# Antibody Fv variants against a bacterial DUF433 domain-containing protein

Target sequence: MAVAVQKMKVHPYIVKHKGVCGGRSIIDGTRIPVWSLIKWYKLGMSLEDIIRDFPQLPPSHIHDAFSYYYDHQEEIESDIQENDNESYFRKMINEKVVS

Starting heavy chain (HC) and light chain (LC), each numbered sequentially: VH: QVQLQQSGADLVRPGASVKLSCTASGFTYTSLLMHWVKQRPEQGLEWIGRILLKKGLTKYAPKFQDKATLTADTSSNTAYLQLSSLTSEDTAVYYCGRNIMLSSWGQGTTLTVSS VL: DIVMTQSQKLMSTSVGDRVSITCKASQIDVYGVAWYQQKPGQSPKPLIYLVSSRHTGVPDRFTGSGSGTDFTLTINNVQSDDLADYFCLQLLFFPLTFGAGTKLELK

Predicted structure:
Amino acid sequence: MAVAVQKMKVHPYIVKHKGVCGGRSIIDGTRIPVWSLIKWYKLGMSLEDIIRDFPQLPPSHIHDAFSYYYDHQEEIESDIQENDNESYFRKMINEKVVS
Amino acid sequence: QVQLQQSGADLVRPGASVKLSCTASGFTYTSLLMHWVKQRPEQGLEWIGRILLKKGLTKYAPKFQDKATLTADTSSNTAYLQLSSLTSEDTAVYYCGRNIMLSSWGQGTTLTVSS
Amino acid sequence: DIVMTQSQKLMSTSVGDRVSITCKASQIDVYGVAWYQQKPGQSPKPLIYLVSSRHTGVPDRFTGSGSGTDFTLTINNVQSDDLADYFCLQLLFFPLTFGAGTKLELK
């Protein structure tokens, strides 16, 4: 029996839940959005410093968030931008979207 | 375990400036994130801003943009809060706090602005 | 700015009671909520971070919960040592914002 190995980009600790963080990607079992971790990294914190600030999380979960970021950069960069302009996007959610 | 030691209480005149300090000890981080928080008895807690000590990168709450200046001395792991043009509204306890989760707080520094 | 509203300024309770302190965010998608305890003359003591995670050394009678814009700190079997001010904080969006606080006192 030959089983074909399907090579997929899999991030087992990153999920999206409707109604949690606006549906943004989060670390499974938490409310920590991937974009927030990447924002602190871009601010100049090392990955090791970020892991240390979340001692309740296995390092694998934070590493998976970074792996997810590199596979989904456009999504996470957009999330970071929305964080800096959150009142604008919340206003759009409260009104009908005009495209 | 990181401990935060803040400078002692200060009494200053209106119109002056003051520089409060917060020194972290316990172990060395490669990047040290420090927040500053103001507390008045009837007003509660207000976030002033934060600084990433190694890079000197700051972010301020809009209401403190023209009142507060955050600086750092990385060689001593010390963050500074400078408050300018002091008024009675600046009379408060000022706390430093560290890390992303704001899980370590200094003991607070009482500032009294009085004529 | 995100406003964190603690609608109850003062709550009266008795030792052994269950108390729920609420905090409401002004906008949806606030998800980094922490809770702090403060006694007179002391700095805030962290209790809960990320809505429901307890800090080291915090008794398990303190629990955090929340969904949408509504967040709750629950104190089961209130002890006299739990009589203090309690503040919520949102810490993912700048500027960070605190609730105005809820004082817990004996009846």
């Amino acid at each position: 029996m030959a089983v074909a190995v399907q090579k997929m980009k899999v991030h087992p600790y990153i999920v999206k839940h409707k109604g949690v963080c606006g549906g943004r990607s989060i670390i499974d079992g938490t409310r920590i959005p991937v974009w927030s971790l990447i924002k602190w990294y871009k601010l100049g914190m090392s990955l090791e410093d970020i892991i240390r600030d979340f001692p309740q999380l296995p390092p694998s979960h934070i590493h998976d968030a970074f792996s997810y970021y590199y596979d989904h950069q456009e999504e996470i960069e957009s999330d970071i931008q929305e964080n800096d302009n959150e009142s604008y996007f919340r206003k759009m959610i409260n009104e009908k979207v005009v495209s | 375990q990181v401990q935060l030691q803040q400078s002692g209480a200060d009494l200053v005149r209106p119109g002056a400036s003051v520089k409060l300090s917060c020194t972290a000890s316990g172990f060395t981080y490669t990047s040290l994130l420090m927040h500053w928080v103001k507390q008045r008895p009837e007003q509660g807690l207000e976030w002033i801003g934060r600084i990433l000590l190694k890079k000197g990168l700051t972010k301020y709450a809009p209401k403190f943009q023209d009142k507060a200046t955050l600086t750092a001395d990385t060689s001593s792991n010390t963050a500074y809060l400078q408050l300018s043009s002091l008024t009675s509204e600046d009379t408060a306890v000022y706390y430093c706090g560290r890390n992303i989760m704001l899980s370590s707080w200094g003991q607070g520094t009482t500032l009294t602005v009085s004529s | 700015d995100i406003v964190m509203t603690q609608s109850q300024k003062l709550m009266s309770t008795s030792v052994g009671d269950r108390v729920s302190i609420t905090c409401k965010a002004s906008q949806i998608d606030v998800y980094g909520v922490a809770w702090y305890q403060q006694k007179p003359g002391q700095s805030p003591k962290p209790l809960i971070y990320l809505v429901s995670s307890r800090h080291t050394g915090v008794p398990d009678r303190f629990t955090g919960s929340g969904s949408g814009t509504d967040f709750t700190l629950t104190i089961n079997n209130v002890q006299s040592d739990d009589l203090a001010d309690y503040f919520c904080l949102q810490l993912l969006f700048f500027p960070l914002t605190f609730g105005a606080g809820t004082k817990l006192e004996l009846k």

All complexes here are computer models, and every binding outcome is predicted from them rather than measured.

## HC Leu33 to Arg, LC Gln27 to Tyr

What happens when HC Leu33, packed against target Trp40, becomes Arg, and LC Gln27, grazing target Arg90, becomes Tyr?

The pair is predicted to impair binding severely, and no reliable complex emerges. Burying a charge beside the tryptophan may be costly, though neither mutation is tested alone.

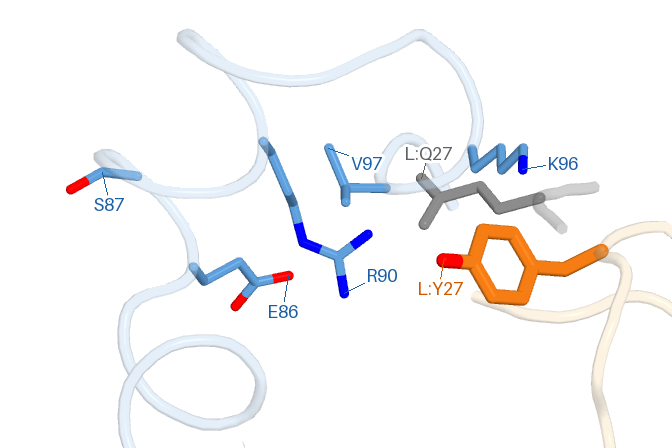
LC Gln27 to Tyr near target Glu86 and Arg90, with the old side chain gray, the new one orange and target residues blue. Throughout, dashed lines are the polar contacts of just the one model drawn; a bond that most other predictions lack is treated as absent in the text.

## LC Val30 to Ile, Tyr31 to Phe, Leu92 to Met

LC Val30 has no stable contact, Tyr31 lies against target Cys21, Arg31, Pro33 and Trp35 and hydrogen-bonds to Arg24, and LC Leu92 meets target Pro33 and Lys39. How do Ile, Phe and Met compare?

Predicted binding is essentially unchanged. LC Ile30 stays unengaged, Phe31 only brushes target Arg31, and LC Met92 finds target Trp35, perhaps offsetting the losses.

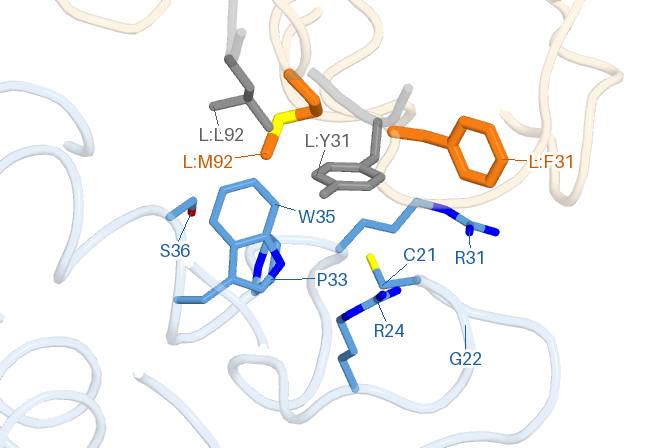
LC Tyr31 to Phe and Leu92 to Met near target Arg24, Pro33 and Trp35.

## LC Tyr31 to Phe, Val51 to Ile, Leu92 to Phe

What if phenylalanines replace those same LC Tyr31 and Leu92 residues, while Ile replaces LC Val51, which rests on target Arg31?

The calculation shows no clear preference. LC Phe31 keeps much of the tyrosine's packing and Ile51 loosens, while Phe92 reaches target Phe54. Gains and losses may cancel.

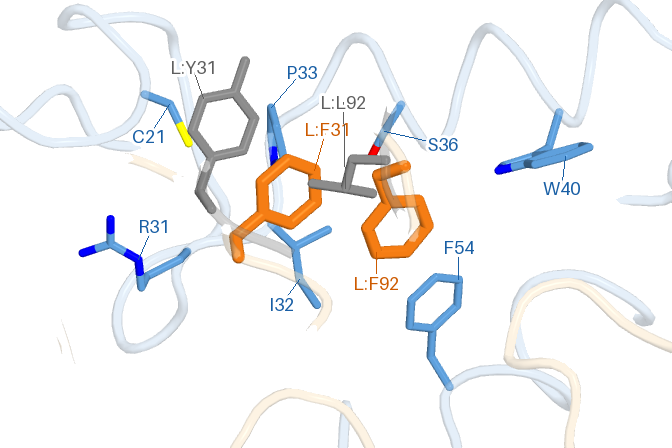
LC Tyr31 to Phe and Leu92 to Phe near target Pro33 and Phe54.

## HC Leu32 to Pro

HC Leu32, in the first binding loop, has no lasting hold on the target. What does proline do here?

It is expected to help, and this variant becomes the parent sequence. HC Pro32 packs against target Met45 and Asp49, and neighboring HC Ser31 gains a hydrogen bond to target Asp53. Proline restricts the backbone, so it may hold the loop in a suitable shape.

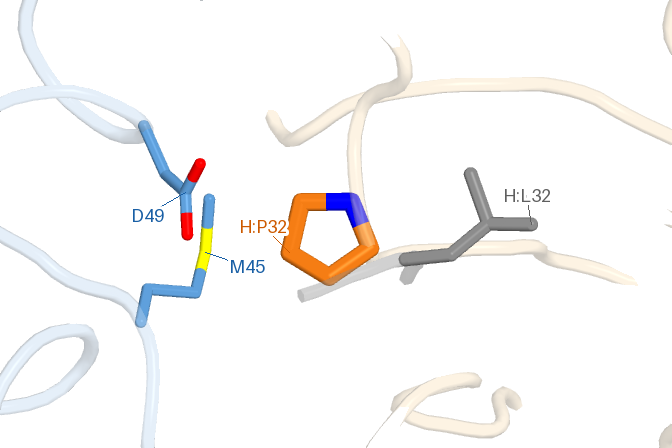
HC Leu32 to Pro beside target Met45 and Asp49.

## LC Tyr31 to Phe

LC Tyr31 now hydrogen-bonds to target Arg24 and the Cys21 backbone, with its ring against Pro33 and Trp35. Does removing only its hydroxyl matter?

The mutation is disfavored by the calculation. Phenylalanine retains most of the packing but neither hydrogen bond, suggesting that the hydroxyl contributes in this parent. The earlier Phe31 variants had a different parent and other mutations that could have masked the cost.

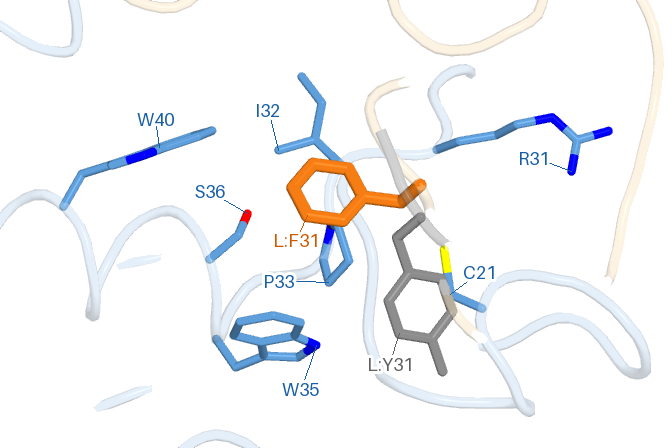
LC Tyr31 to Phe among target Cys21, Pro33 and Trp35.

## HC Leu52 to His, LC Tyr49 to Pro

HC Leu52 touches target Leu43, and LC Tyr49, a framework residue, hydrogen-bonds to target Gln56. What follows from His and Pro in their places?

The variant is expected neither to help nor to hurt. The antibody shifts, and LC Pro49 loses contact, but HC His52 and Lys55 hydrogen-bond to the backbone of target Gln-free loop residue Gly44, which may compensate.

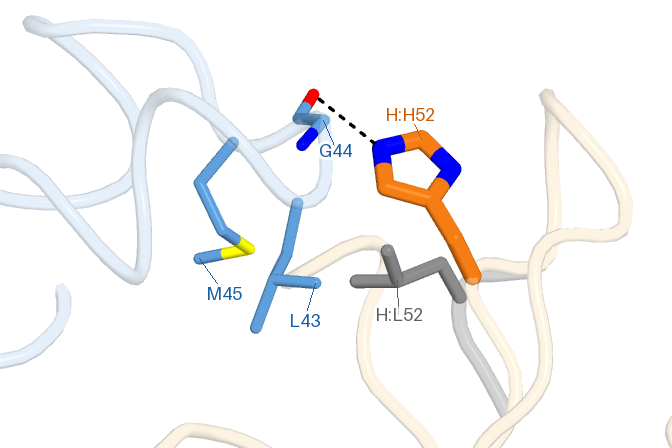
HC Leu52 to His beside target Leu43, Gly44 and Met45.

## HC Leu52 to Phe, LC Tyr31 to Leu

Can Phe stand in for HC Leu52 at target Leu43, and Leu for LC Tyr31 between target Arg24 and Trp35?

This combination is predicted to impair binding. In a shifted complex, HC Phe52 adds target Met45, but LC Leu31 keeps only target Cys21 and Pro33, and HC Leu33 leaves target Trp40. Losing the tyrosine's ring and hydroxyl plausibly contributes.

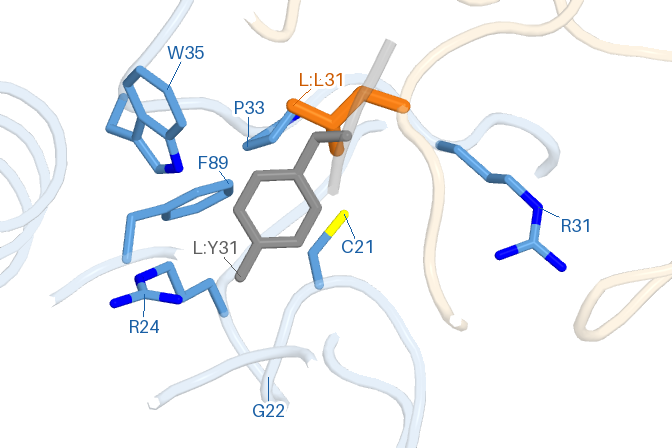
LC Tyr31 to Leu near target Cys21, Pro33 and Trp35.

## HC Tyr29 to Trp, LC Tyr31 to Lys

What comes of enlarging HC Tyr29, which leans on target Arg52, to Trp, while Lys replaces LC Tyr31 beside target Arg24?

The calculation strongly disfavors the pair and yields no dependable arrangement. Lysine would bring positive charge near target Arg24 and Arg31, but the bulkier tryptophan could also be responsible.

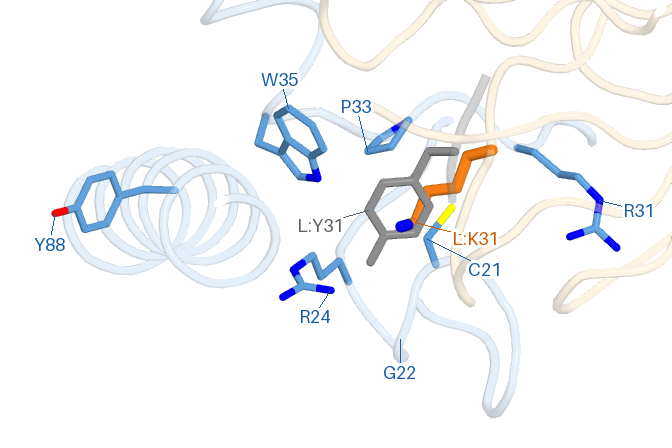
LC Tyr31 to Lys near target Arg24, Arg31 and Trp35.

## HC Tyr29 to Phe, HC Ile100 to Tyr, LC Phe94 to Leu

HC Tyr29 meets target Arg52, HC Ile100 nestles among target Trp40, Met45, Asp53 and Phe54, and LC Phe94 skims target Lys39 and Trp40. How do Phe, Tyr and Leu fare?

They are expected to hurt greatly, and the antibody's placement becomes uncertain. Tyrosine may be too large for the isoleucine's pocket, although the three effects cannot be separated.

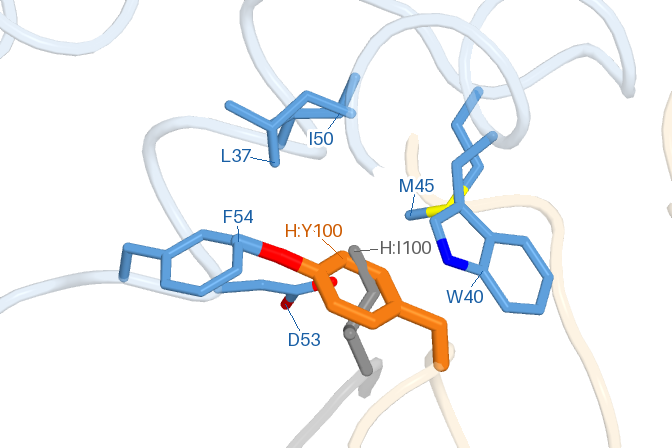
HC Ile100 to Tyr among target Trp40, Met45 and Phe54.

## HC Tyr29 to Asp, HC Arg50 to Tyr

What if Asp replaces HC Tyr29 at target Arg52, and Tyr replaces HC Arg50, which lightly touches target Trp40 and Leu43?

The variant is predicted to improve binding and takes over as the parent sequence. HC Tyr50 packs on target Trp40, and LC Phe94 gains target Leu43. An aromatic ring probably suits this hydrophobic patch better than a charge. HC Asp29 complements target Arg52 in charge but makes only slight contact here.

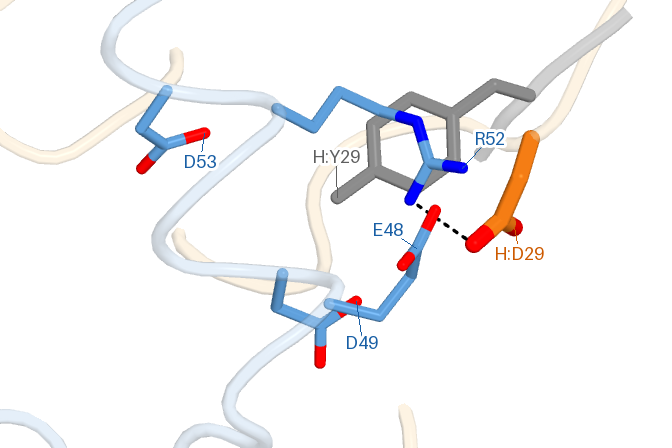
HC Tyr29 to Asp near target Asp49 and Arg52.

## LC Leu92 to Lys

LC Leu92 packs against target Trp35, and its backbone hydrogen-bonds to target Lys39. How does lysine behave here?

Predicted binding deteriorates sharply. LC Lys92 merely grazes target Trp35 and Asn83, and the backbone bond disappears. In this parent, it seems to give up leucine's packing without finding a polar partner.

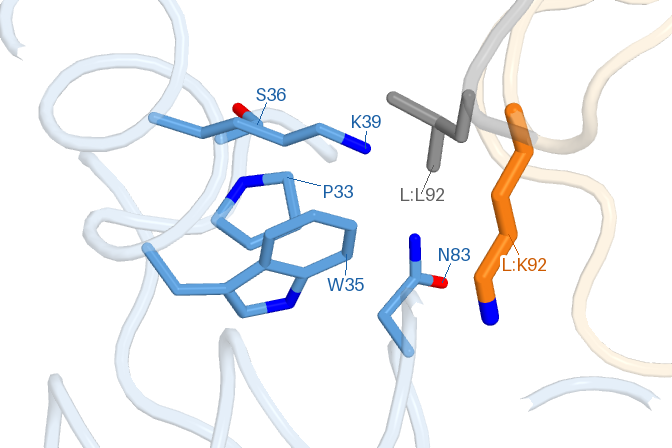
LC Leu92 to Lys near target Trp35, Lys39 and Asn83.

## HC Leu52 to Ile, LC Val30 to Leu, LC Phe93 to Gln

HC Leu52 now covers target Gly44 and Met45, LC Val30 remains unengaged, and LC Phe93 rests on target Asn83. What do Ile, Leu and Gln bring?

The trio is favored by the calculation and is carried forward. HC Ile52 keeps the same partners, LC Leu30 reaches target Gly22 and Phe89, and LC Gln93 hydrogen-bonds to the backbone of target Asn83. The new LC contacts offer a likely explanation, though no mutation is isolated.

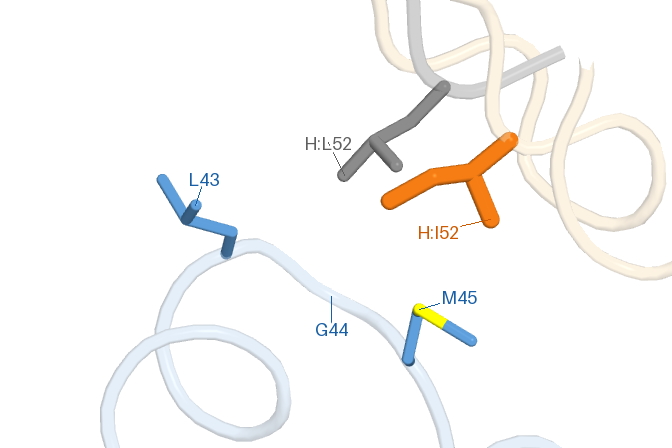
HC Leu52 to Ile beside target Gly44 and Met45.

## HC His35 to Ala, HC Ile100 to Lys, LC Ile28 to Trp

HC His35 borders target Trp40, HC Ile100 fills the pocket beside it, and LC Ile28 packs on target Phe89, Met92 and Ile93. What results from Ala, Lys and Trp?

The variant is predicted to impair binding greatly. The antibody moves and HC Ala35 makes no stable contact. HC Lys100 forms a salt bridge with target Asp53 but loses Phe54, while LC Trp28 trades its hydrophobic partners for target Arg90. The bridge apparently cannot repay the lost packing.

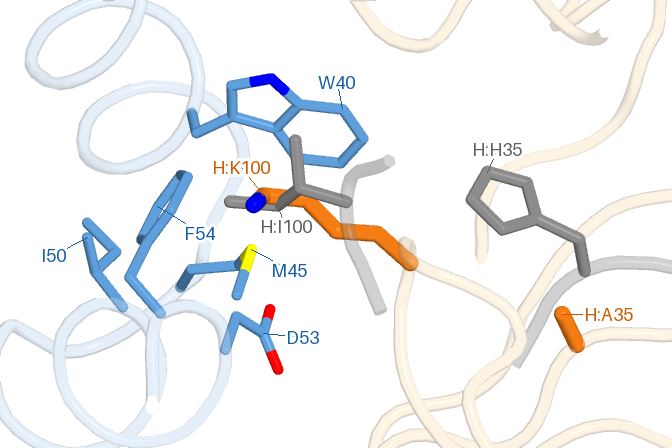
HC Ile100 to Lys and His35 to Ala near target Trp40 and Asp53.

## LC Leu30 to Ile, Gln93 to Phe, Phe94 to Tyr

LC Leu30 contacts target Gly22 and Phe89, LC Gln93 bonds to target Asn83, and LC Phe94 lies on target Trp40 and Leu43. How does a switch to Ile, Phe and Tyr turn out?

It is strongly disfavored by the calculation. The complex shifts, and all three positions lose partners, though LC Phe93 picks up target Phe89. Undoing the recently gained contacts at LC 30 and 93 may explain much of the decline.

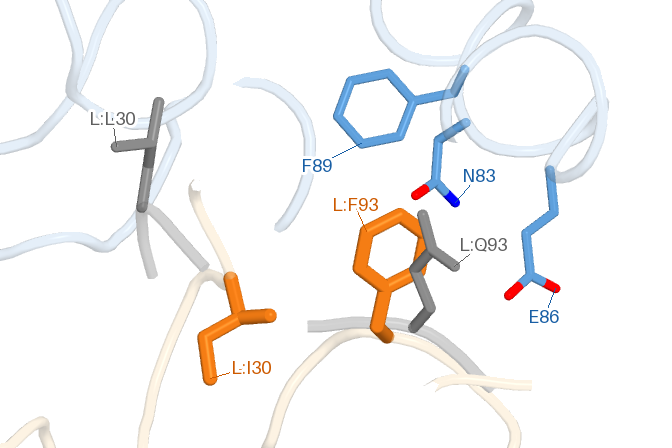
LC Gln93 to Phe and Leu30 to Ile near target Asn83 and Phe89, with the old binder overlaid on the new pose.

## HC Asn99 to His, LC Ile28 to Tyr, LC Gln93 to Thr

What happens when His replaces HC Asn99 at target Asp53, Tyr replaces LC Ile28 at target Phe89, Met92 and Ile93, and Thr replaces LC Gln93 at target Asn83?

These mutations are expected to hurt. HC His99 preserves its contact, but LC Tyr28 disengages and Thr93 loses the hydrogen bond. Threonine is probably too short, and tyrosine may fit the hydrophobic patch poorly.

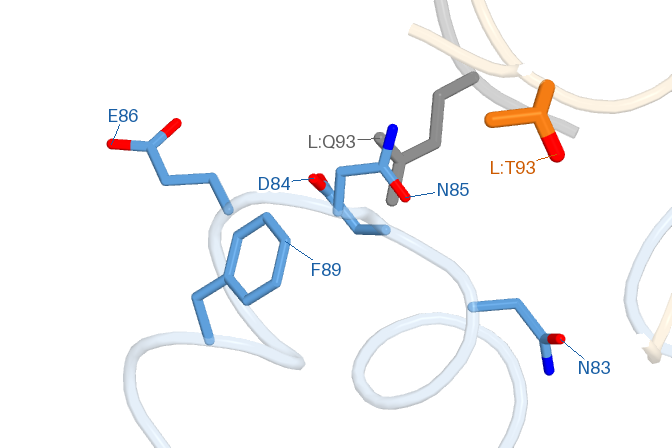
LC Gln93 to Thr near target Asn83 and Glu86.

## LC Leu92 to Lys

LC Leu92 now packs on target Trp35 and Asn83, with backbone hydrogen bonds to Lys39 and Asn83. What does lysine do in this setting?

Here it is predicted to improve binding, giving a new parent sequence. LC Lys92 keeps the backbone bonds, adds one to the backbone of target Asn83, and packs against Asn83 and Phe89. The same mutation was strongly disfavored before HC Ile52, LC Leu30 and LC Gln93 arrived, so these may position the loop where lysine finds a partner.

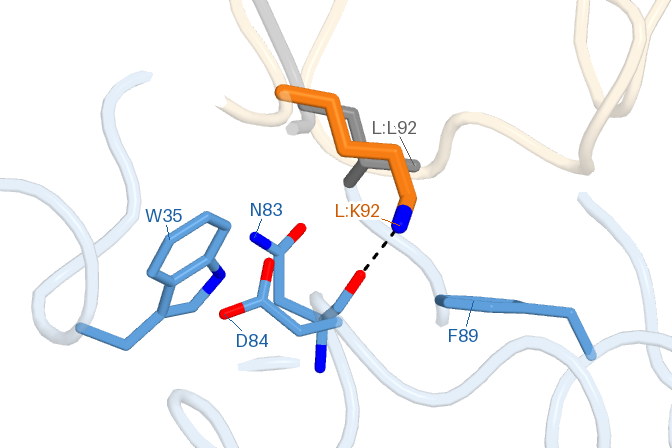
LC Leu92 to Lys near target Trp35, Asn83 and Phe89.

## HC Arg98 to Ile, LC Tyr31 to Gly, LC Phe94 to Ser

HC Arg98 brushes target Asp53, LC Tyr31 now lies on target Pro33, Trp35 and Ser36, and LC Phe94 covers target Trp40 and Leu43. What is the effect of Ile, Gly and Ser?

A large loss of binding is predicted. The antibody repositions, HC Ile98 and LC Ser94 lack stable contacts, and LC Gly31 scarcely reaches target Arg31. Removing both aromatic rings likely strips away important packing.

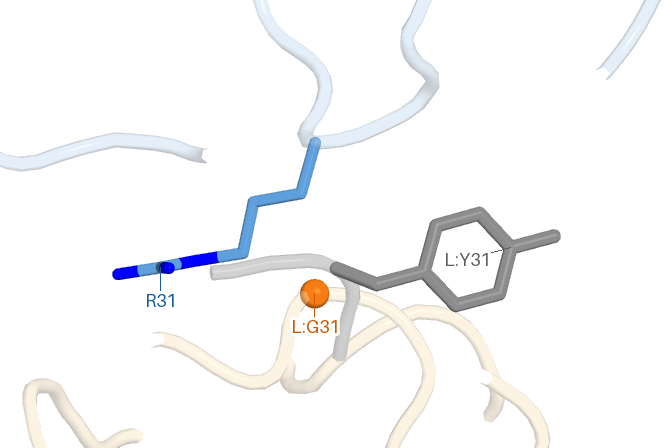
LC Tyr31 to Gly near target Arg31, with the old binder overlaid on the new pose.

## HC Ile100 to Val, LC Tyr31 to Glu

How does the parent respond when HC Ile100, in the target's Trp40 pocket, shrinks to Val, and LC Tyr31, on target Pro33, Trp35 and Ser36, becomes Glu?

The pair is expected to hurt badly. HC Val100 retains all its partners and LC Glu31 loses only target Ser36, although some packing elsewhere disappears. These contacts do not fully explain the drop. Looser pocket filling or a charge against target Trp35 could contribute.

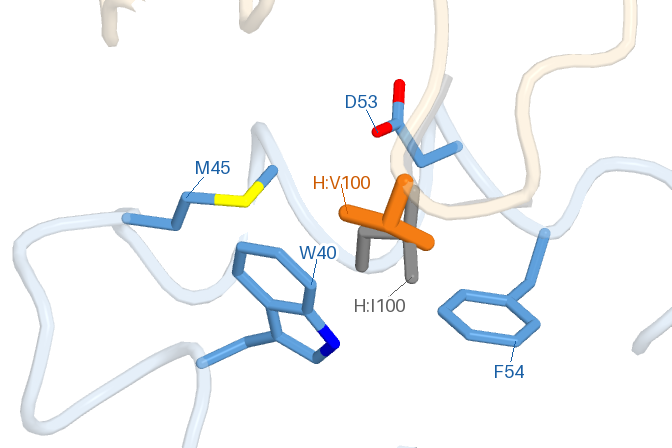
HC Ile100 to Val among target Trp40, Met45, Asp53 and Phe54.

## The final design

The best variant carries HC Asp29, Pro32, Tyr50 and Ile52 with LC Leu30, Lys92 and Gln93. It is predicted to bind far better than the starting antibody, with a confidently modeled interface.

Final sequence: VH: QVQLQQSGADLVRPGASVKLSCTASGFTDTSPLMHWVKQRPEQGLEWIGYIILKKGLTKYAPKFQDKATLTADTSSNTAYLQLSSLTSEDTAVYYCGRNIMLSSWGQGTTLTVSS VL: DIVMTQSQKLMSTSVGDRVSITCKASQIDLYGVAWYQQKPGQSPKPLIYLVSSRHTGVPDRFTGSGSGTDFTLTINNVQSDDLADYFCLQLKQFPLTFGAGTKLELK

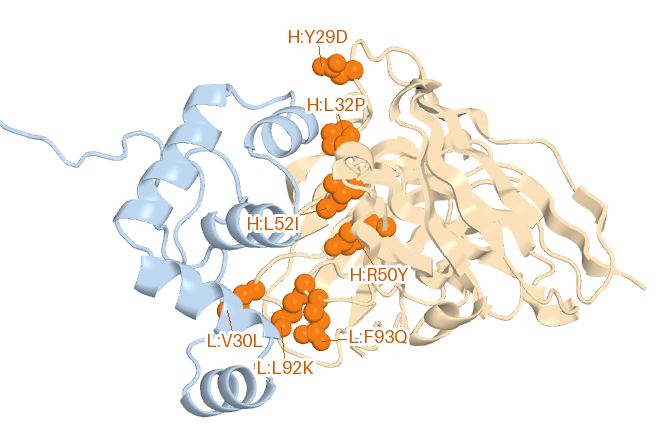
The whole final complex, with the target pale blue, the binder pale orange and side chains that differ from the start as orange spheres.

## What this target wants from a binder

The predictions favor hydrophobic coverage of target Trp40, Leu43, Met45 and Phe54, shared among HC Leu33, Tyr50, Ile52, Ile100 and Met101 and LC Phe94. Every variant replacing HC Ile100 is strongly disfavored, though each carries other mutations. Beside this core, the models favor a rigid HC Pro32 near target Asp49. HC Asp29 and Lys54 form salt bridges with target Arg52 and Asp49, respectively, in the final complex.

On the LC side, the predictions favor tyrosine at 31 against target Pro33 and Trp35, aliphatic Ile28 and Leu30 around target Phe89, and long polar side chains at 92 and 93 near target Asn83. LC Lys92 is favored only once the supporting mutations are present.

The calculations argue against variants that put charges into the hydrophobic core, bulky aromatics at LC 28, or small or charged residues in place of LC Tyr31 and Phe94.